Client: My target is an AlpA family transcriptional regulator from Pelomonas saccharophila, and my binder is a nanobody (VHH).

Target sequence: MARLLRIESVLAQTGQARTTHYECVAAGTMTSPIKIGPRASAWPDDEVDAIVKARIGGATDDDLRRLVTRLHAERKALAAQREASHAA

Starting nanobody: EVQLVESGGGLVQAGGFLRLSCELRGSTVSDYSVAWFRQAPGKEREFVAGMDSDGFSLEFVKGRFTISRDNAKSTVYLQMSSLKPEDTAIYFCARADTGDITVFAEDFDYWGRGTQVTVSS

Backbone model:
Amino acid sequence: MARLLRIESVLAQTGQARTTHYECVAAGTMTSPIKIGPRASAWPDDEVDAIVKARIGGATDDDLRRLVTRLHAERKALAAQREASHAA
Amino acid sequence: EVQLVESGGGLVQAGGFLRLSCELRGSTVSDYSVAWFRQAPGKEREFVAGMDSDGFSLEFVKGRFTISRDNAKSTVYLQMSSLKPEDTAIYFCARADTGDITVFAEDFDYWGRGTQVTVSS
Repeated sequence: MARLLRIESVLAQTGQARTTHYECVAAGTMTSPIKIGPRASAWPDDEVDAIVKARIGGATDDDLRRLVTRLHAERKALAAQREASHAA
Repeated sequence: EVQLVESGGGLVQAGGFLRLSCELRGSTVSDYSVAWFRQAPGKEREFVAGMDSDGFSLEFVKGRFTISRDNAKSTVYLQMSSLKPEDTAIYFCARADTGDITVFAEDFDYWGRGTQVTVSS
């Protein structure tokens, strides 16, 4: 079951400084946050875990960009499933 | 009506400094995420520095650029030091309708027209 992590929990899992995390988001080596309120953003825990595991395995920045692209595509697939259920 | 008015750009020699200002007319600064972006010729607009409603600042040009704000003047600043020719760009001020930090241009709802910074060698 997916969970949404706030920035403090994300940093605890990645071991990164807050600025470094946002540099990764801007560079496409971390997924973009999901808005959960007008002043709140979060990251799916499975995405954070996948990126951490890739880094442990020695992934390059290009490897991480490809992973992030795939993870974002998986988000679109979830949106398409919701729209199909709504139309039914 | 919210309007963002940048000023302070110009021509400066490498190693110099500039202070950019952005006046937010019709808006507070402290309630919103604000940021500076830049766009060099032939390049995409990129995040430079931002500040969220809690006062957390995020600065991508480490050690050289500092974002600050003056809530009473509804003004955001970018202090630029140790300028390099690669810093040459149009600098844009932006405000989001939300208070959470963001590095993505598409999350910003109001934009200034930009101010040119040119750094000569």

What does the site look like?

Consultant: It spans a helical face of the target, including R18, T19, Y22, E23, V25 and A26, and the strands and loops from S32 to S41. All structures and outcomes here are computed predictions, not measurements. Numbering is sequential along each chain, with no antibody scheme.

The nanobody initially meets the helix through F56 and L58 in CDR2, framework residues F60 and K62, and I101, V103 and F104 in CDR3. Its CDR3 residues T98, G99 and D100, with D31 in CDR1, contact target P38 to S41.

Client: What does F56->K do in the nanobody's CDR2?

Consultant: The modelled interface improves, making this variant the reference, the best design so far and the base for further mutations. Lysine rests against target R18 as phenylalanine did, despite their like charges. Binder S57 gains a backbone hydrogen bond to that arginine, which may outweigh the repulsion.

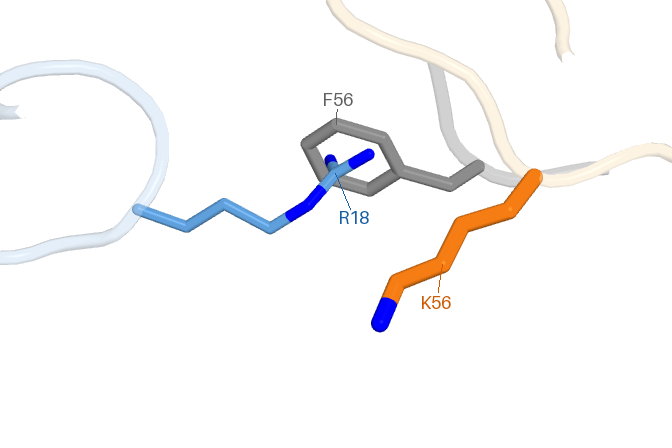
F56->K beside target R18, with the old side chain gray, the new one orange and target residues blue. Only one of the repeated predictions is pictured each time, with dashes for its possible hydrogen bonds; the description keeps to bonds found in a majority of the models.

Client: How about D31->T + I101->R, in CDR1 and CDR3?

Consultant: The modelled interface deteriorates sharply. In the reference, D31 forms a salt bridge with target R39, and I101 lies against target Y22. The variant has no reliable predicted placement. Removing a charge pair or putting charge into a hydrophobic contact could each be responsible.

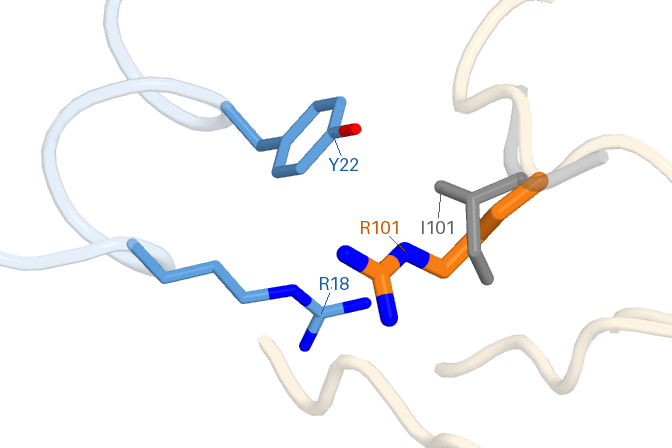
I101->R near target R18 and Y22, with the variant overlaid on the reference pose.

Client: And G99->R + D100->Y + V103->G, all in CDR3?

Consultant: There is a large deterioration in the modelled interface. G99 had a backbone hydrogen bond with target P38, and V103 touched target Y22 and A26. D100 paired with target K35, lay against target R39 and A40, and hydrogen-bonded to target S41. No dependable complex emerges, so I cannot single out one mutation.

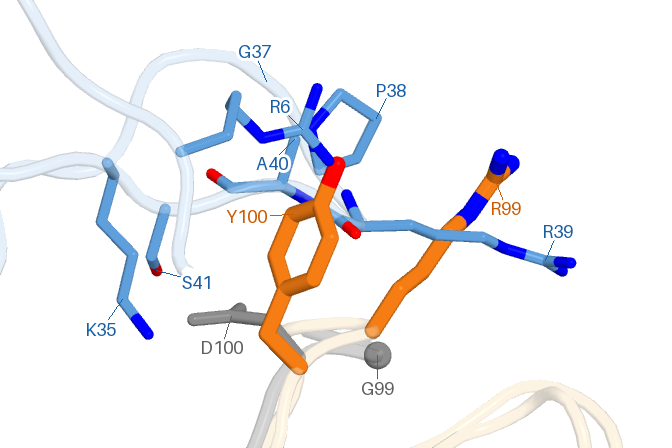
G99->R + D100->Y overlaid on the reference pose, near target K35, P38, R39, A40 and S41.

Client: What happens with I101->L alone?

Consultant: The modelled interface deteriorates greatly. Isoleucine sat against target Y22, and with leucine the nanobody cannot be placed with confidence. The two have the same size and similar hydrophobicity but branch differently, which suggests that shape matters here.

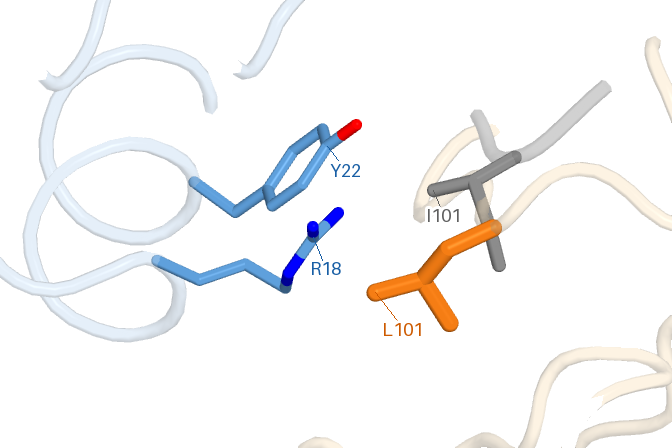
I101->L beside target R18 and Y22.

Client: What about one mutation in each CDR, D31->T + S53->E + I101->Y?

Consultant: That set makes the modelled interface much worse. Binder D31 and S53 both contacted target R39, while I101 met target Y22. Glutamate could in principle pair with the arginine, and tyrosine might be too bulky for isoleucine's place, but the predicted arrangement is too uncertain to check either idea.

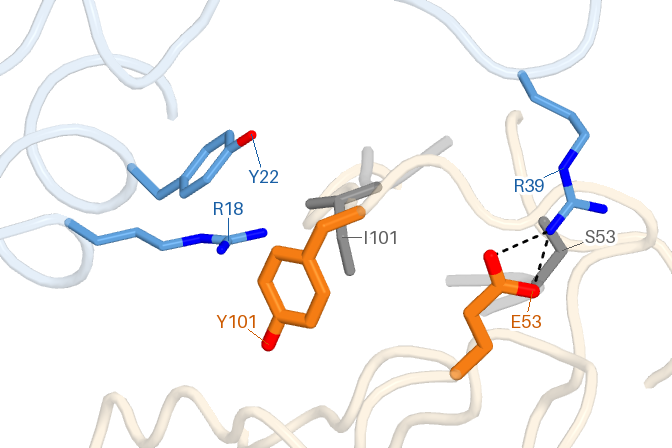
S53->E + I101->Y with target R18, Y22 and R39.

Client: How does S57->T + F104->R fare, in CDR2 and CDR3?

Consultant: The modelled interface improves, and both mutations enter the reference. T57 keeps the backbone hydrogen bond to target R18. F104 touched target V25 and S32; R104 still touches that valine and also hydrogen-bonds to its backbone. Arginine plausibly suits this spot because its long stem can pack while its tip donates hydrogen bonds, although neither mutation is tested alone.

Elsewhere, binder T98 and D100 gain hydrogen bonds to the backbone of target P38 and S41, respectively. The salt bridges from K62 to target E23 and from D100 to target K35 disappear.

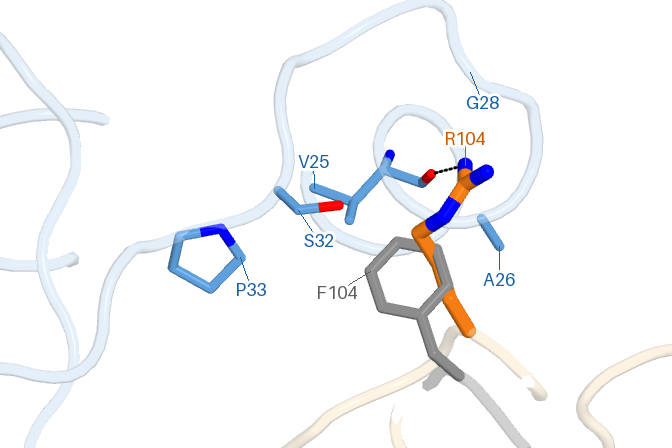
F104->R among target V25, A26, G28, S32 and P33.

Client: What comes of T98->I + I101->M in CDR3?

Consultant: The modelled interface is about the same, so the reference stays. I98 trades threonine's hydrogen bond to target P38 for packing against target K35, R39, A40 and S41, while M101 maintains contact with target Y22. New links include salt bridges to target E23 and R6, but G99 loses its bond to target P38, and F60 leaves target T19. Gains and losses may cancel.

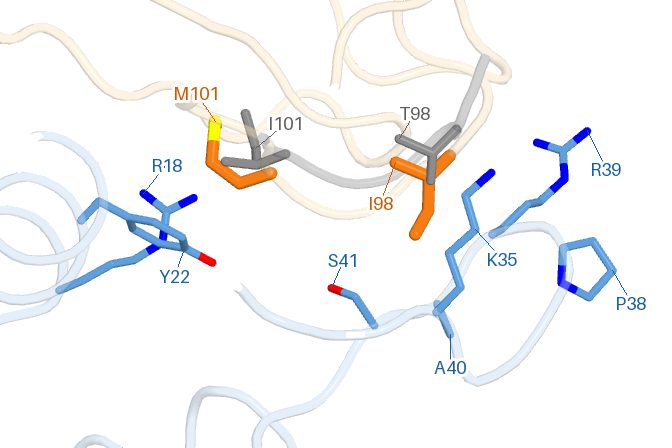
T98->I + I101->M with target Y22, K35 and P38 to S41.

Client: And D31->E by itself, in CDR1?

Consultant: It leaves the modelled interface essentially unchanged and is not kept. Aspartate formed a salt bridge with target R39, whereas the longer glutamate only grazes it. That bridge therefore seems dispensable.

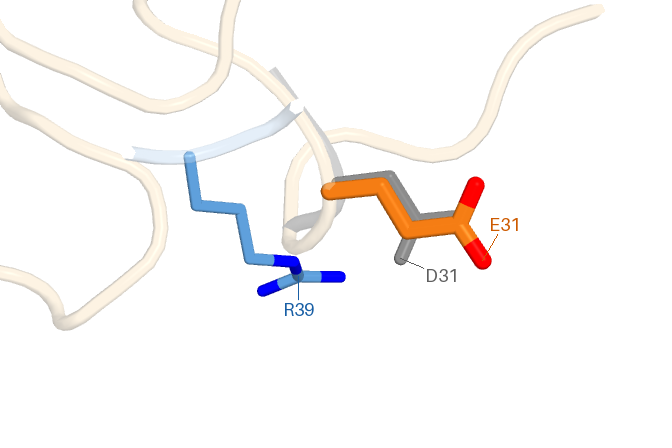
D31->E beside target R39.

Client: What does V103->F do in CDR3?

Consultant: The modelled interface deteriorates severely. Valine nestled against target Y22, V25 and A26, and the variant finds no convincing position. A phenyl ring is probably too large for that patch of helix.

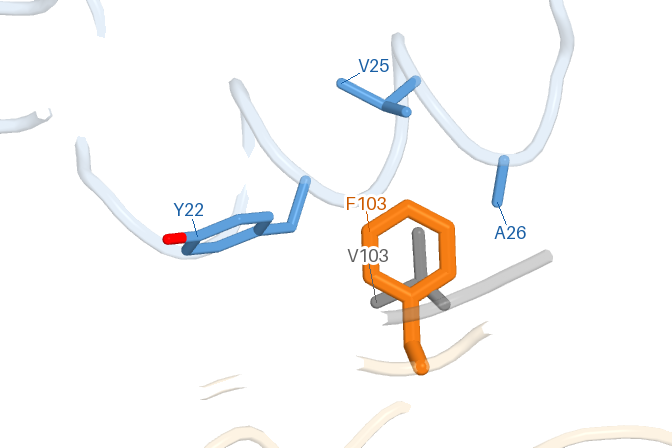
V103->F with target Y22, V25 and A26.

Client: How about D31->E + T98->I + T102->R, in CDR1 and CDR3?

Consultant: Together they improve the modelled interface, and this variant becomes the reference. T102 had no consistent partner, but R102 lies against target P33 and hydrogen-bonds to target S41. I98 gives up the bond to target P38 and packs against target K35, while E31 no longer holds target R39. Binder R104 also gains a hydrogen bond to the backbone of target A26. The added reach of R102 is a plausible cause, but no variant isolates it.

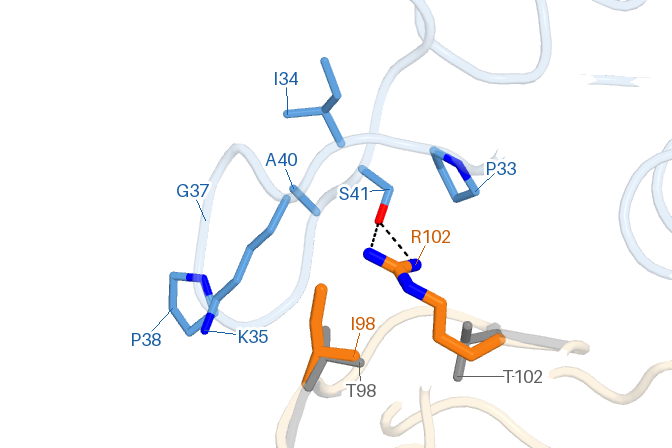
T98->I + T102->R near target P33, K35, P38 and S41.

Client: What is the effect of G99->A in CDR3?

Consultant: The modelled interface deteriorates. Alanine touches target R39, but glycine's backbone-to-backbone hydrogen bond with target P38 is gone, and neighboring D100 loses a hydrogen bond to target S41. Glycine may allow a loop conformation that even a methyl group disturbs.

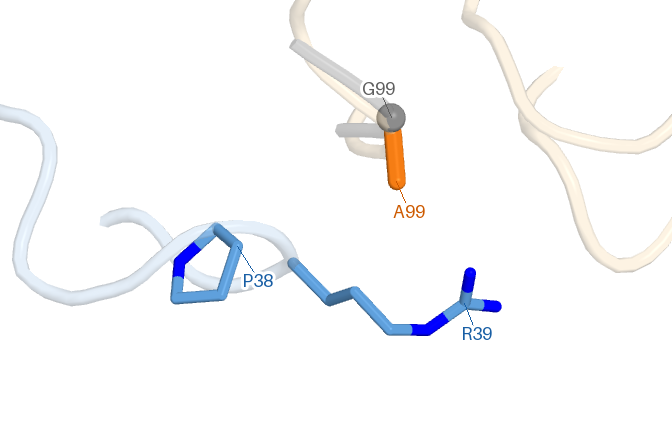
G99->A beside target P38 and R39.

Client: And K56->E + G99->I, in CDR2 and CDR3?

Consultant: Here the modelled interface deteriorates heavily. K56 rested against target R18, whereas E56 hardly reaches it despite the complementary charge. I99 packs against target R39 and bonds to its backbone in place of target P38. Binder D54 loses its salt bridge to target R39, and D100 loses packing with target A40 and a hydrogen bond to target S41. New contacts, including a salt bridge from D100 to target R6, apparently do not compensate.

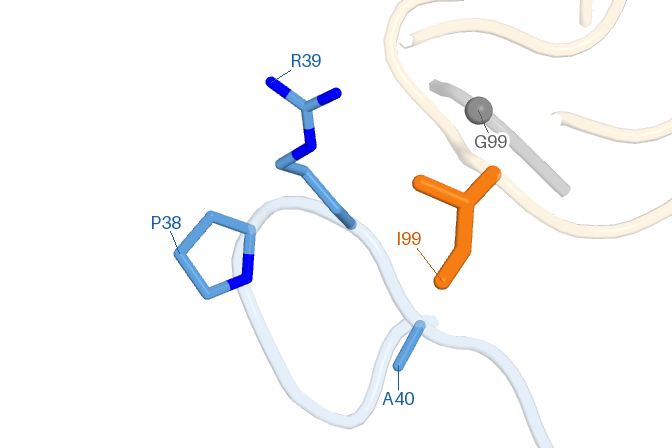
G99->I with target P38, R39 and A40.

Client: What about L58->G + E59->L + I101->A, in the same two loops?

Consultant: The result is a far poorer modelled interface. L58 covered target T19 and Y22, I101 also met that tyrosine, and E59 only brushed target T19. There is no trustworthy complex to inspect, but trimming two hydrophobic side chains probably removes much of the packing around the ring.

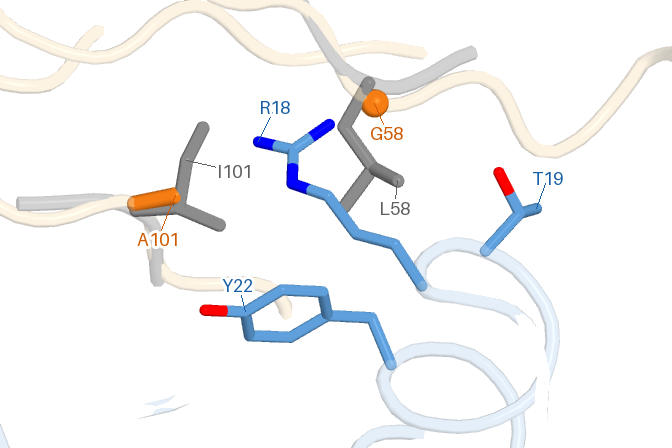
L58->G + I101->A superimposed on the reference pose, with target R18, T19 and Y22.

Client: How does S30->T + G99->T turn out, in CDR1 and CDR3?

Consultant: The modelled interface deteriorates by a wide margin. Binder position 30 has no lasting contact before or after. T99 touches target R39 and hydrogen-bonds to its backbone, but the bond to target P38 is lost, as is the salt bridge from D54 to target R39. Replacing glycine looks the likelier cause, given the alanine result.

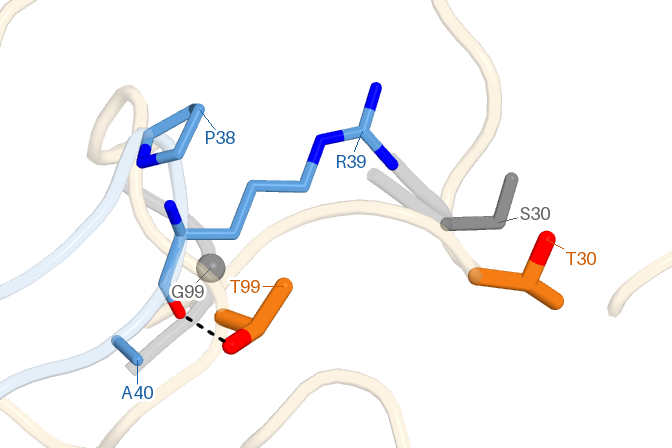
S30->T + G99->T with target P38, R39 and A40.

Client: And S30->R + T57->L + E59->G, in CDR1 and CDR2?

Consultant: A steep deterioration of the modelled interface follows. T57 had a backbone hydrogen bond to target R18, E59 was in marginal contact with target T19, and S30 had no regular partner. The variant's placement is unresolved, and these few contacts do not explain so large a loss.

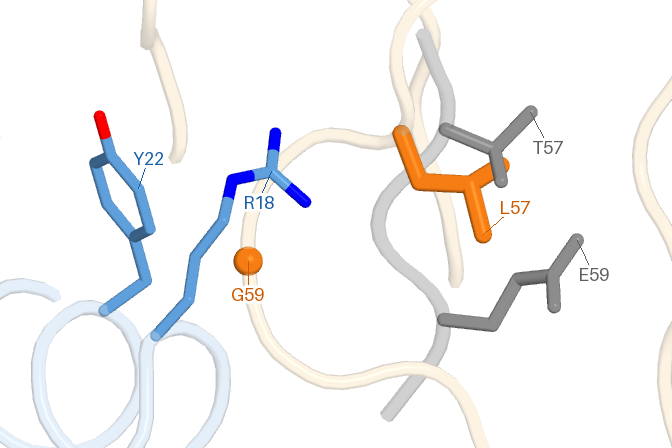
T57->L + E59->G laid over the reference pose, with target R18 and Y22.

Client: What does S30->E + G99->I + I101->L do, in CDR1 and CDR3?

Consultant: The modelled interface deteriorates strongly. Binder position 30 still makes no stable contact, and L101 meets target Y22 as isoleucine did. I99 lies against target P38 and R39 without glycine's backbone bond, and F60 loses contact with target T19. Either CDR3 mutation could contribute, since single changes at both positions are also unfavorable.

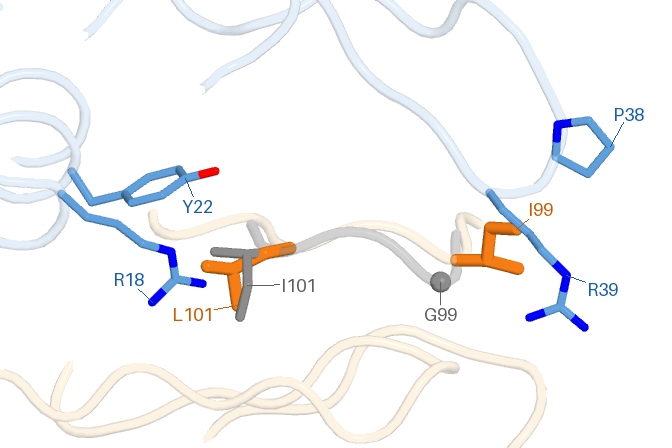
G99->I + I101->L with target R18, Y22, P38 and R39.

Client: Which design is best overall?

Consultant: The one carrying D31->E + F56->K + S57->T + T98->I + T102->R + F104->R. Its modelled interface is greatly improved over the start and is predicted with confidence, although whether it really binds is unknown.

Final nanobody: EVQLVESGGGLVQAGGFLRLSCELRGSTVSEYSVAWFRQAPGKEREFVAGMDSDGKTLEFVKGRFTISRDNAKSTVYLQMSSLKPEDTAIYFCARADIGDIRVRAEDFDYWGRGTQVTVSS

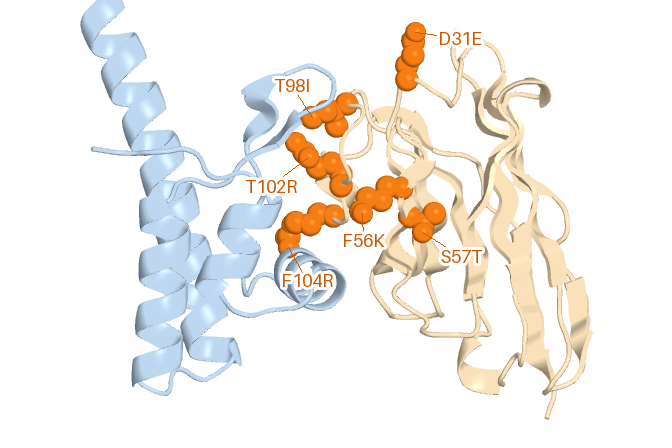
The whole final complex, with the target pale blue, the binder pale orange and side chains that differ from the start as orange spheres.

Client: So what does this target want from a binder?

Consultant: The predictions favor closely fitted hydrophobic side chains around target Y22, supplied by binder L58, F60, I101 and V103. Valine is much preferred to phenylalanine at 103. Isoleucine is the safest choice at 101, where methionine is tolerated alongside T98->I but leucine fares poorly.

At the target's loop, they favor binder G99 with its backbone bond to target P38, supported by D100 hydrogen-bonding to target S41 and acidic D54 pairing with target R39. Every variant that replaces this glycine has a poorer modelled interface.

Around that core, the favored design has long hydrogen-bond donors, R102 at target S41 and R104 at the backbone of target V25 and A26, plus hydrophobic I98 against target K35, though each arrives with other mutations. Beside target R18, lysine is preferred to phenylalanine at binder position 56, and T57 supplies a backbone hydrogen bond.

The predictions argue against adding a side chain at binder position 99, putting a bulky ring at 103, or stripping the packing around target Y22. They also caution against designing by charge alone, because the modelled interface can improve while salt bridges vanish or like charges approach.